Designing a minibinder against a clostridial anti-sigma F factor antagonist

Target, the anti-sigma F factor antagonist from Clostridia: MLLNTVTMDGSLVVKVKGELDLLTAETFRNLVERELNRGRAQNLILDMEHVSFIDSSGLGVILGRYRRIREQGGTMAIVGVKPHVKRILELAGIMGIIKIYEETDQALADVN

Starting binder, 78 residues: SKTLEEIKEIAVRLMVRAILADLRGESFEELLRESAEYLVEAGVTEEEFELVKKVYDFDEGEDEEYFRELRKVWRRLR

Co-folded model of the target and the binder:
């Protein structure tokens, strides 16, 4: 799993490459928490364009970040999910909680 | 018995239900009943209930009141 972050217009953009699963979920959680703790971003945009696999560990850490963002009054969005990942998010009920966009610019415009 | 992935899936379902209840303004009693009914439907054992709690607490932080009351309602229904 590779993680890249950038803060843009008060939003933390996190790009994930590879798997969000049992082996990677804690690393993802710790990095995102560290970046949010810097206090530079109100919102979180999770770019999943290059996510190949997600399991319940990955879903759990996504929901934990949602709660953290909501607690600080911000908005969380997901960008660029592949069809098989989108189906997993849908079956888990995440689509009723977190809005999904095709591209980062769409998410940036809507969360602000 | 359930695999680790199945335990984590159950914990995720509880997390989603708690978030939706909050967004919808559902009562704490309704959240507990719906969560307990799901755990019964999923065939959760006493040991598995405690594993689900551990997974939930790791991701969401501890919610002792929720799990204390959920345990009571779940035990009555099963």
């Amino acid at each position: 799993m590779l993680l890249n972050t950038v803060t843009m217009d008060g939003s933390l953009v996190v790009k994930v490459k590879g798997e969000l699963d049992l082996l990677t979920a804690e690393t993802f959680r710790n990095l995102v928490e560290r970046e949010l703790n810097r206090g530079r971003a109100q919102n979180l945009i999770l770019d999943m364009e290059h996510v190949s696999f997600i399991d319940s560990s990955g879903l759990g850490v996504i929901l934990g970040r949602y709660r953290r963002i909501r607690e600080q009054g911000g908005t969380m969005a997901i960008v660029g999910v592949k069809p098989h990942v989108k189906r997993i998010l849908e079956l888990a009920g995440i689509m009723g909680i977190i809005k999904i966009y095709e591209e980062t610019d769409q998410a940036l415009a809507d969360v602000n | 018995s359930k695999t680790l992935e199945e335990i984590k899936e159950i914990a995720v379902r509880l997390m989603v239900r708690a978030i939706l209840a909050d967004l919808r303004g559902e009562s704490f009693e309704e959240l507990l009943r719906e969560s307990a009914e799901y755990l019964v439907e999923a065939g959760v054992t006493e040991e598995e209930f405690e594993l689900v709690k551990k997974v939930y607490d790791f991701d969401e932080g501890e919610d002792e009141e929720y799990f204390r009351e959920l345990r009571k309602v779940w035990r009555r229904l099963r």

The site is mostly helical. On the target, S56 and S57 lead into a largely nonpolar surface of L59, G60, V61, L63, Y66 and I97, bordered by the charged E26, R29, D55, R67 and R70. The binder meets it with helices 1 and 3. None of these binders has been made or tested, so every structure and binding effect is a prediction. Each design mutates the current lead, initially the starting binder, and is compared with it.

1. V12→E/V16→E scores far below the starting binder. These helix 1 valines pack on target S56 and L59, and on L63, G93 and I97, respectively. With both replaced, the binder cannot be placed reliably, probably because burying two carboxylates against a nonpolar surface is costly.

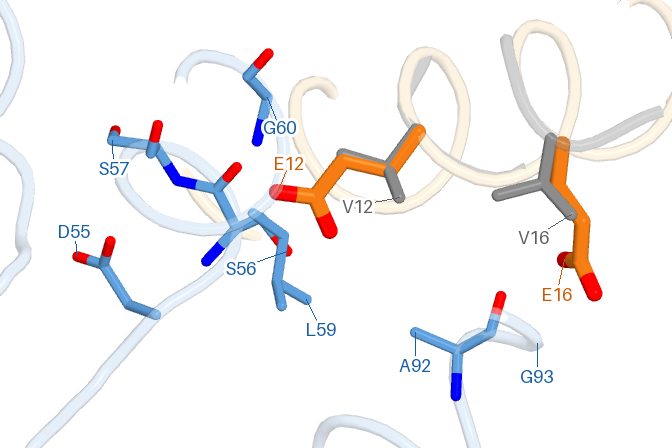
V12→E/V16→E overlaid on the earlier pose near target S56, L59 and G93, with old side chains gray, new ones orange and target residues blue. These views use one predicted model apiece and draw its polar contacts as dashes; the text follows the consensus of the predictions, so the two can differ.

2. With E5→F, computed binding goes down. Early in helix 1, the glutamate hydrogen-bonds to target S56, including its backbone, despite the like charge of nearby D55. Phenylalanine cannot make those bonds and only grazes both residues.

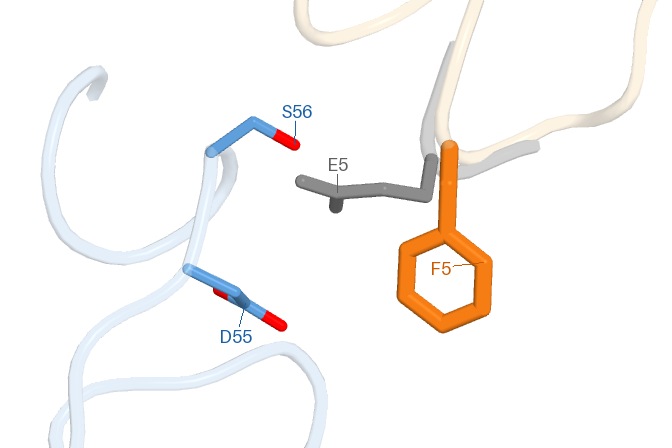
E5→F beside target D55 and S56.

3. E5→S/V16→Y is expected to hurt. Serine hardly reaches target S56. The tyrosine gains a hydrogen bond to the backbone of target G93 but gives up valine's packing on L63. Either mutation could be responsible.

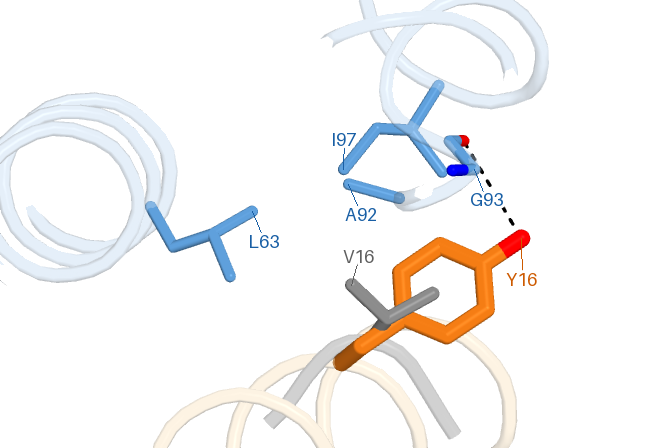
V16→Y with target L63, G93 and I97.

4. F58→W, in helix 3, makes the modelled interaction stronger. Phenylalanine packs only on target E26, whereas tryptophan also covers R29 and V61 and adds a backbone hydrogen bond with R29. The broader ring seems to fill this patch more fully, and the design becomes the current lead.

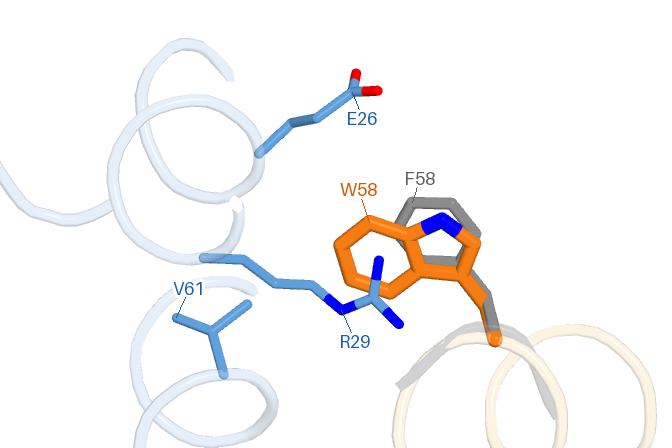
F58→W with target E26, R29 and V61.

5. K8→E scores below the current lead. The glutamate keeps lysine's hydrogen bond to target S57 and packs on S56, so lost contacts are not the explanation. A second negative charge beside binder E5, in the neighborhood of target D55, may be unfavorable.

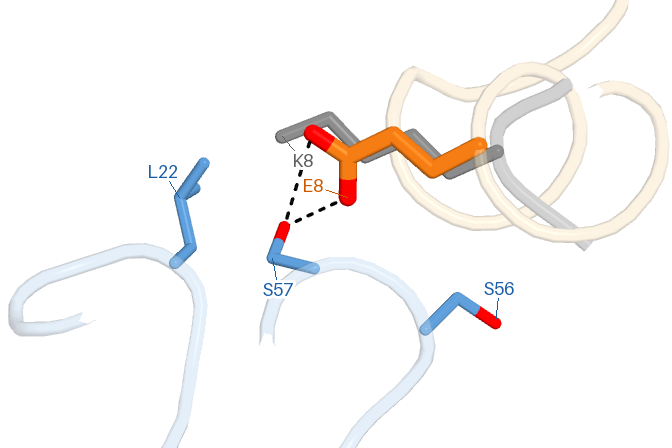
K8→E near target L22, S56 and S57.

6. The modelled interaction gets weaker with I19→Y. Tyrosine touches the same target residues as isoleucine: L63, Y66, R67 and I97. Elsewhere, some contacts form, but binder V16 leaves target I97 and binder W58 loses its backbone hydrogen bond, suggesting that the bulky ring shifts the fit.

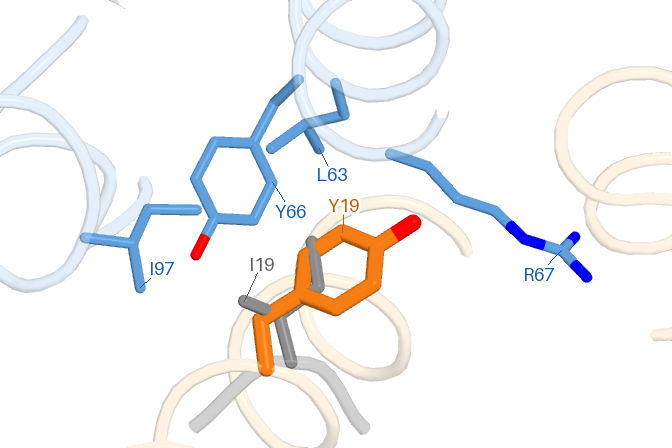
I19→Y among target L63, Y66, R67 and I97.

7. E5→N lowers computed binding. Asparagine removes the like charge near target D55 but makes neither hydrogen bond to S56, perhaps because it is shorter. Those bonds appear to outweigh the repulsion.

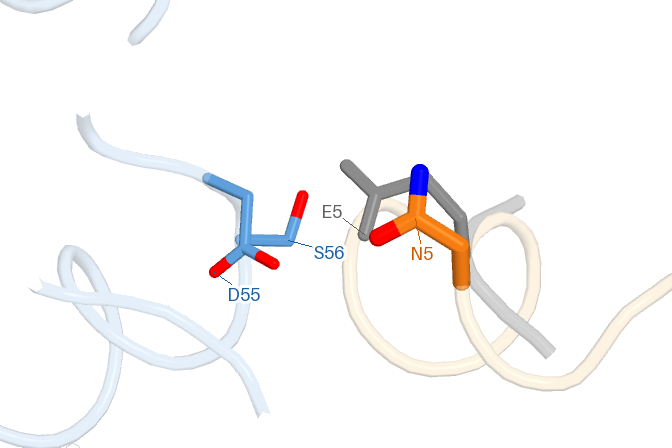
E5→N beside target D55 and S56.

8. E9→V scores far below the current lead. Both side chains merely brush target S56, so the contacts do not explain the drop. Valine is less suited to helices than glutamate, which may matter here in helix 1.

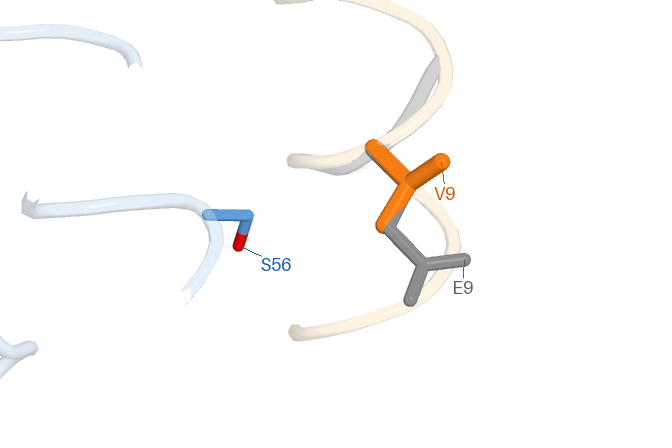
E9→V near target S56.

9. For I19→Q/D59→Q, computed binding goes down sharply. Q19 retains target Y66 and I97 but loses L63 and R67, while Q59 in helix 3 packs on target G60 as aspartate does. The lost packing is a plausible cause, though the two effects cannot be separated.

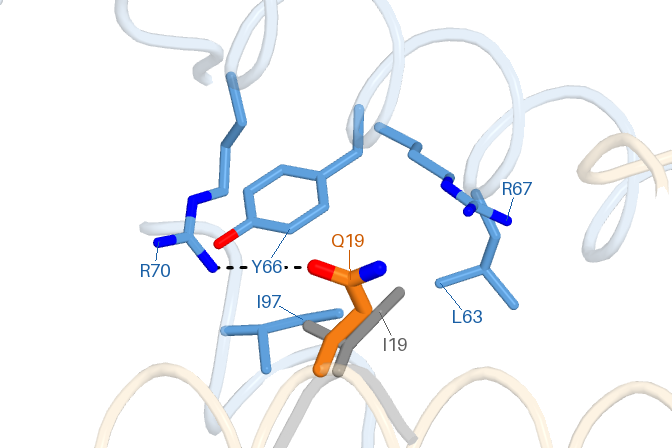
I19→Q with target L63, Y66, R67 and I97.

10. E5→Y/D22→Y is expected to hurt a great deal. Y5 forfeits the hydrogen bonds to target S56. Farther along helix 1, Y22 rests on target R70 where aspartate forms a salt bridge. The helix thus loses polar anchors at both ends of its contact surface.

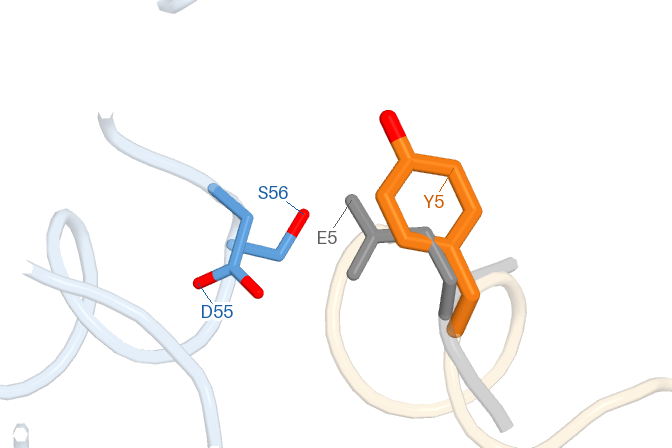
E5→Y beside target D55 and S56.

11. M15→D/I19→N makes the modelled interaction much weaker. In helix 1, D15 still touches target L63 and gains a salt bridge with R67, while N19 loses both residues. Two short polar side chains probably cover this surface poorly.

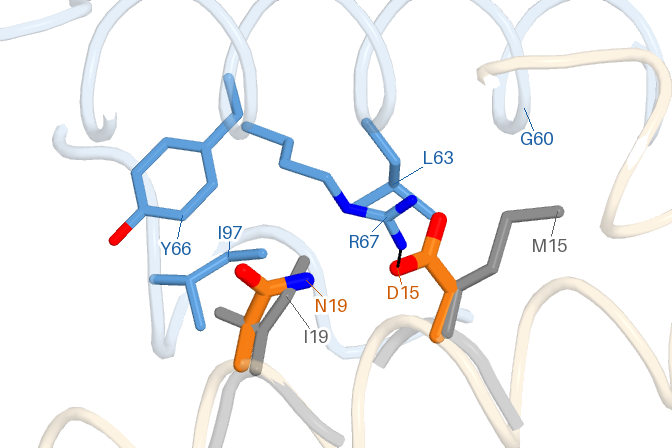
M15→D/I19→N with target L63, Y66, R67 and I97.

12. E5→Y alone scores below the current lead. The ring skims target L22, D55 and S56 without replacing glutamate's hydrogen bonds. The drop is smaller than in design 10, suggesting that D22→Y adds a cost of its own there.

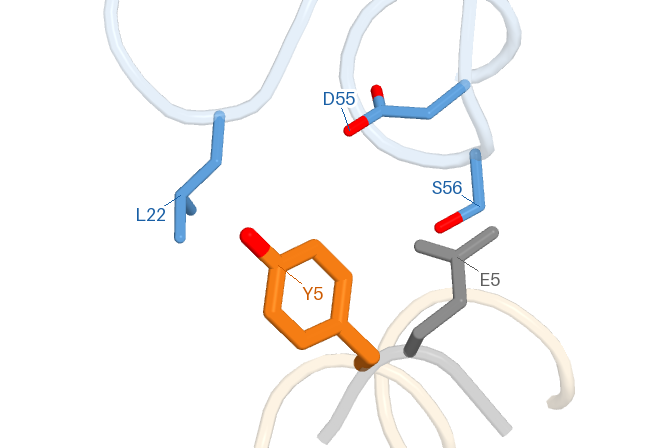
E5→Y near target L22, D55 and S56.

13. With V12→I, computed binding goes down. The slightly larger side chain keeps target L59 but trades S56 for L63. Binder I19 comes off target L63 and binder W58 off E26, so even one extra carbon may disturb the packing.

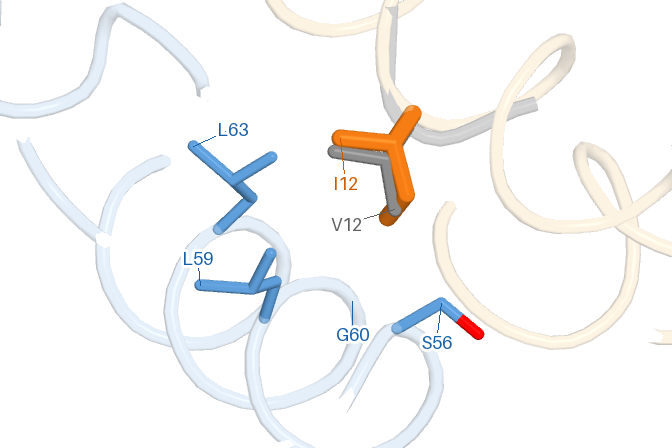
V12→I with target S56, L59 and L63.

14. M15→D alone scores far below the current lead. The salt bridge with target R67 forms again, but binder I19 loses target L63, and binder W58 loses both E26 and its backbone hydrogen bond. The new ion pair apparently cannot pay for putting a charge against leucine in place of methionine.

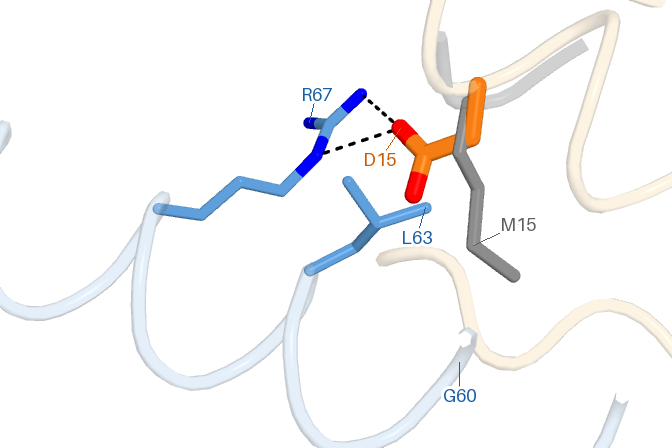
M15→D with target G60, L63 and R67.

15. D59→N is expected to help. Asparagine keeps the packing on target G60 and adds a hydrogen bond to the backbone of V61, although binder I19 loses target L63 and R67. Unlike aspartate, an amide can donate a hydrogen bond and carries no charge to bury, which may explain the gain. This design is now the current lead.

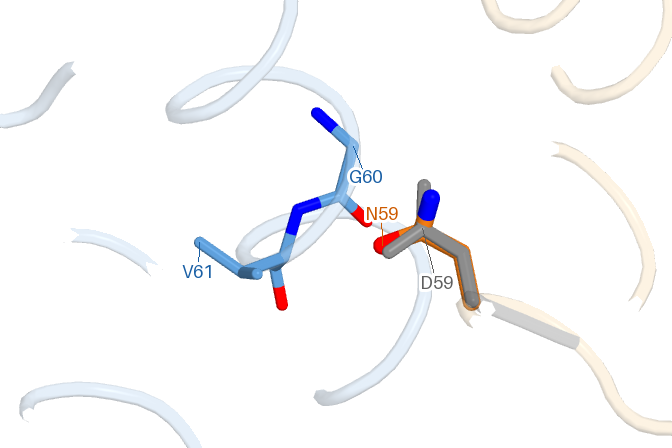
D59→N against target G60 and V61.

16. E60→K weakens the modelled interaction. In helix 3, glutamate holds target R67 through packing, a salt bridge and a backbone hydrogen bond. Lysine lies against target G64 and R68 instead, and its positive charge is probably unwelcome among these arginines.

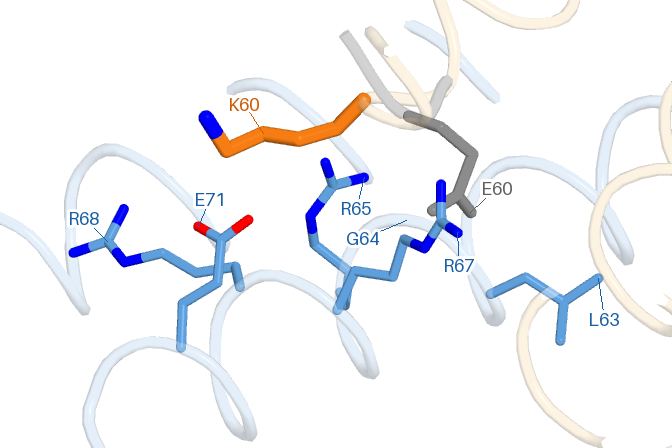
E60→K near target G64, R67 and R68.

17. K8→A/E60→M scores above the current lead. Alanine gives up the hydrogen bond to target S57 and packs on S56, while methionine packs on target R67 without the salt bridge or backbone bond. Binder M15 gains target G60 and binder I19 regains L63, hinting at a closer fit. Neither mutation can be credited alone, and both carry forward into the current lead.

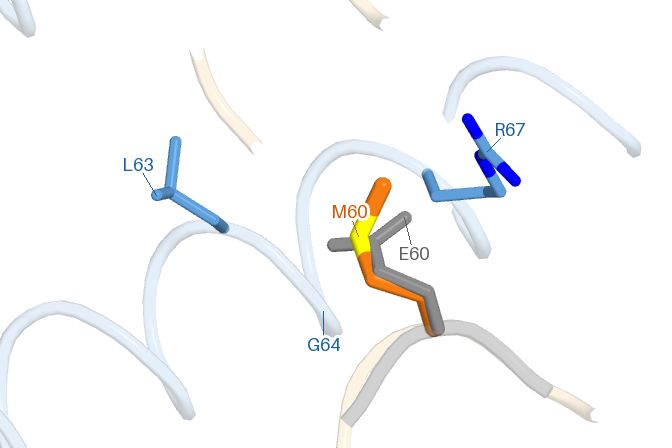
E60→M with target L63, G64 and R67.

18. With M15→Y/W58→D, computed binding falls steeply. Y15 keeps target L63 but swaps G60 for R67. D58 makes only glancing contact with target R29, abandoning tryptophan's packing and backbone hydrogen bond. That loss is a likely contributor, though the tyrosine may share the blame.

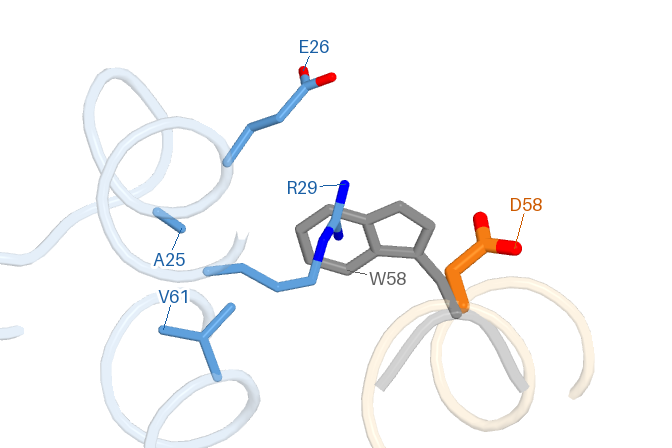
W58→D near target E26, R29 and V61.

The best design overall is design 17, which carries K8→A/F58→W/D59→N/E60→M. It scores far above the starting binder, and its interface is predicted with confidence.

Final binder: SKTLEEIAEIAVRLMVRAILADLRGESFEELLRESAEYLVEAGVTEEEFELVKKVYDWNMGEDEEYFRELRKVWRRLR

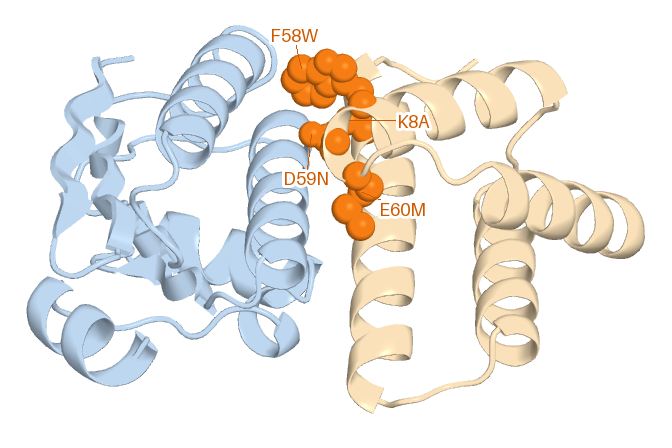
The final complex, with the target pale blue, the binder pale orange and the side chains that differ from the start as orange spheres.

Against this target, the predictions favor a nonpolar stripe along binder helix 1, with V12, M15, V16 and I19 covering target L59, G60, L63, Y66 and I97, and binder L20 also on I97. Size appears to matter, since both isoleucine at 12 and tyrosine at 19 score lower. Acidic residues suit the ends of the stripe: binder E5 hydrogen-bonds to target S56, and binder D22 pairs with target R70.

On helix 3, the predictions favor a broad aromatic at 58, where tryptophan spans target E26, R29 and V61, and a neutral amide at 59, where asparagine reaches the backbone of target V61. Alanine at 8 and methionine at 60 are supported only as a pair. The changes to avoid are charged or short polar side chains within the stripe, even those that gain a salt bridge, along with replacing E5 or introducing glutamate at 8, valine at 9 or lysine at 60.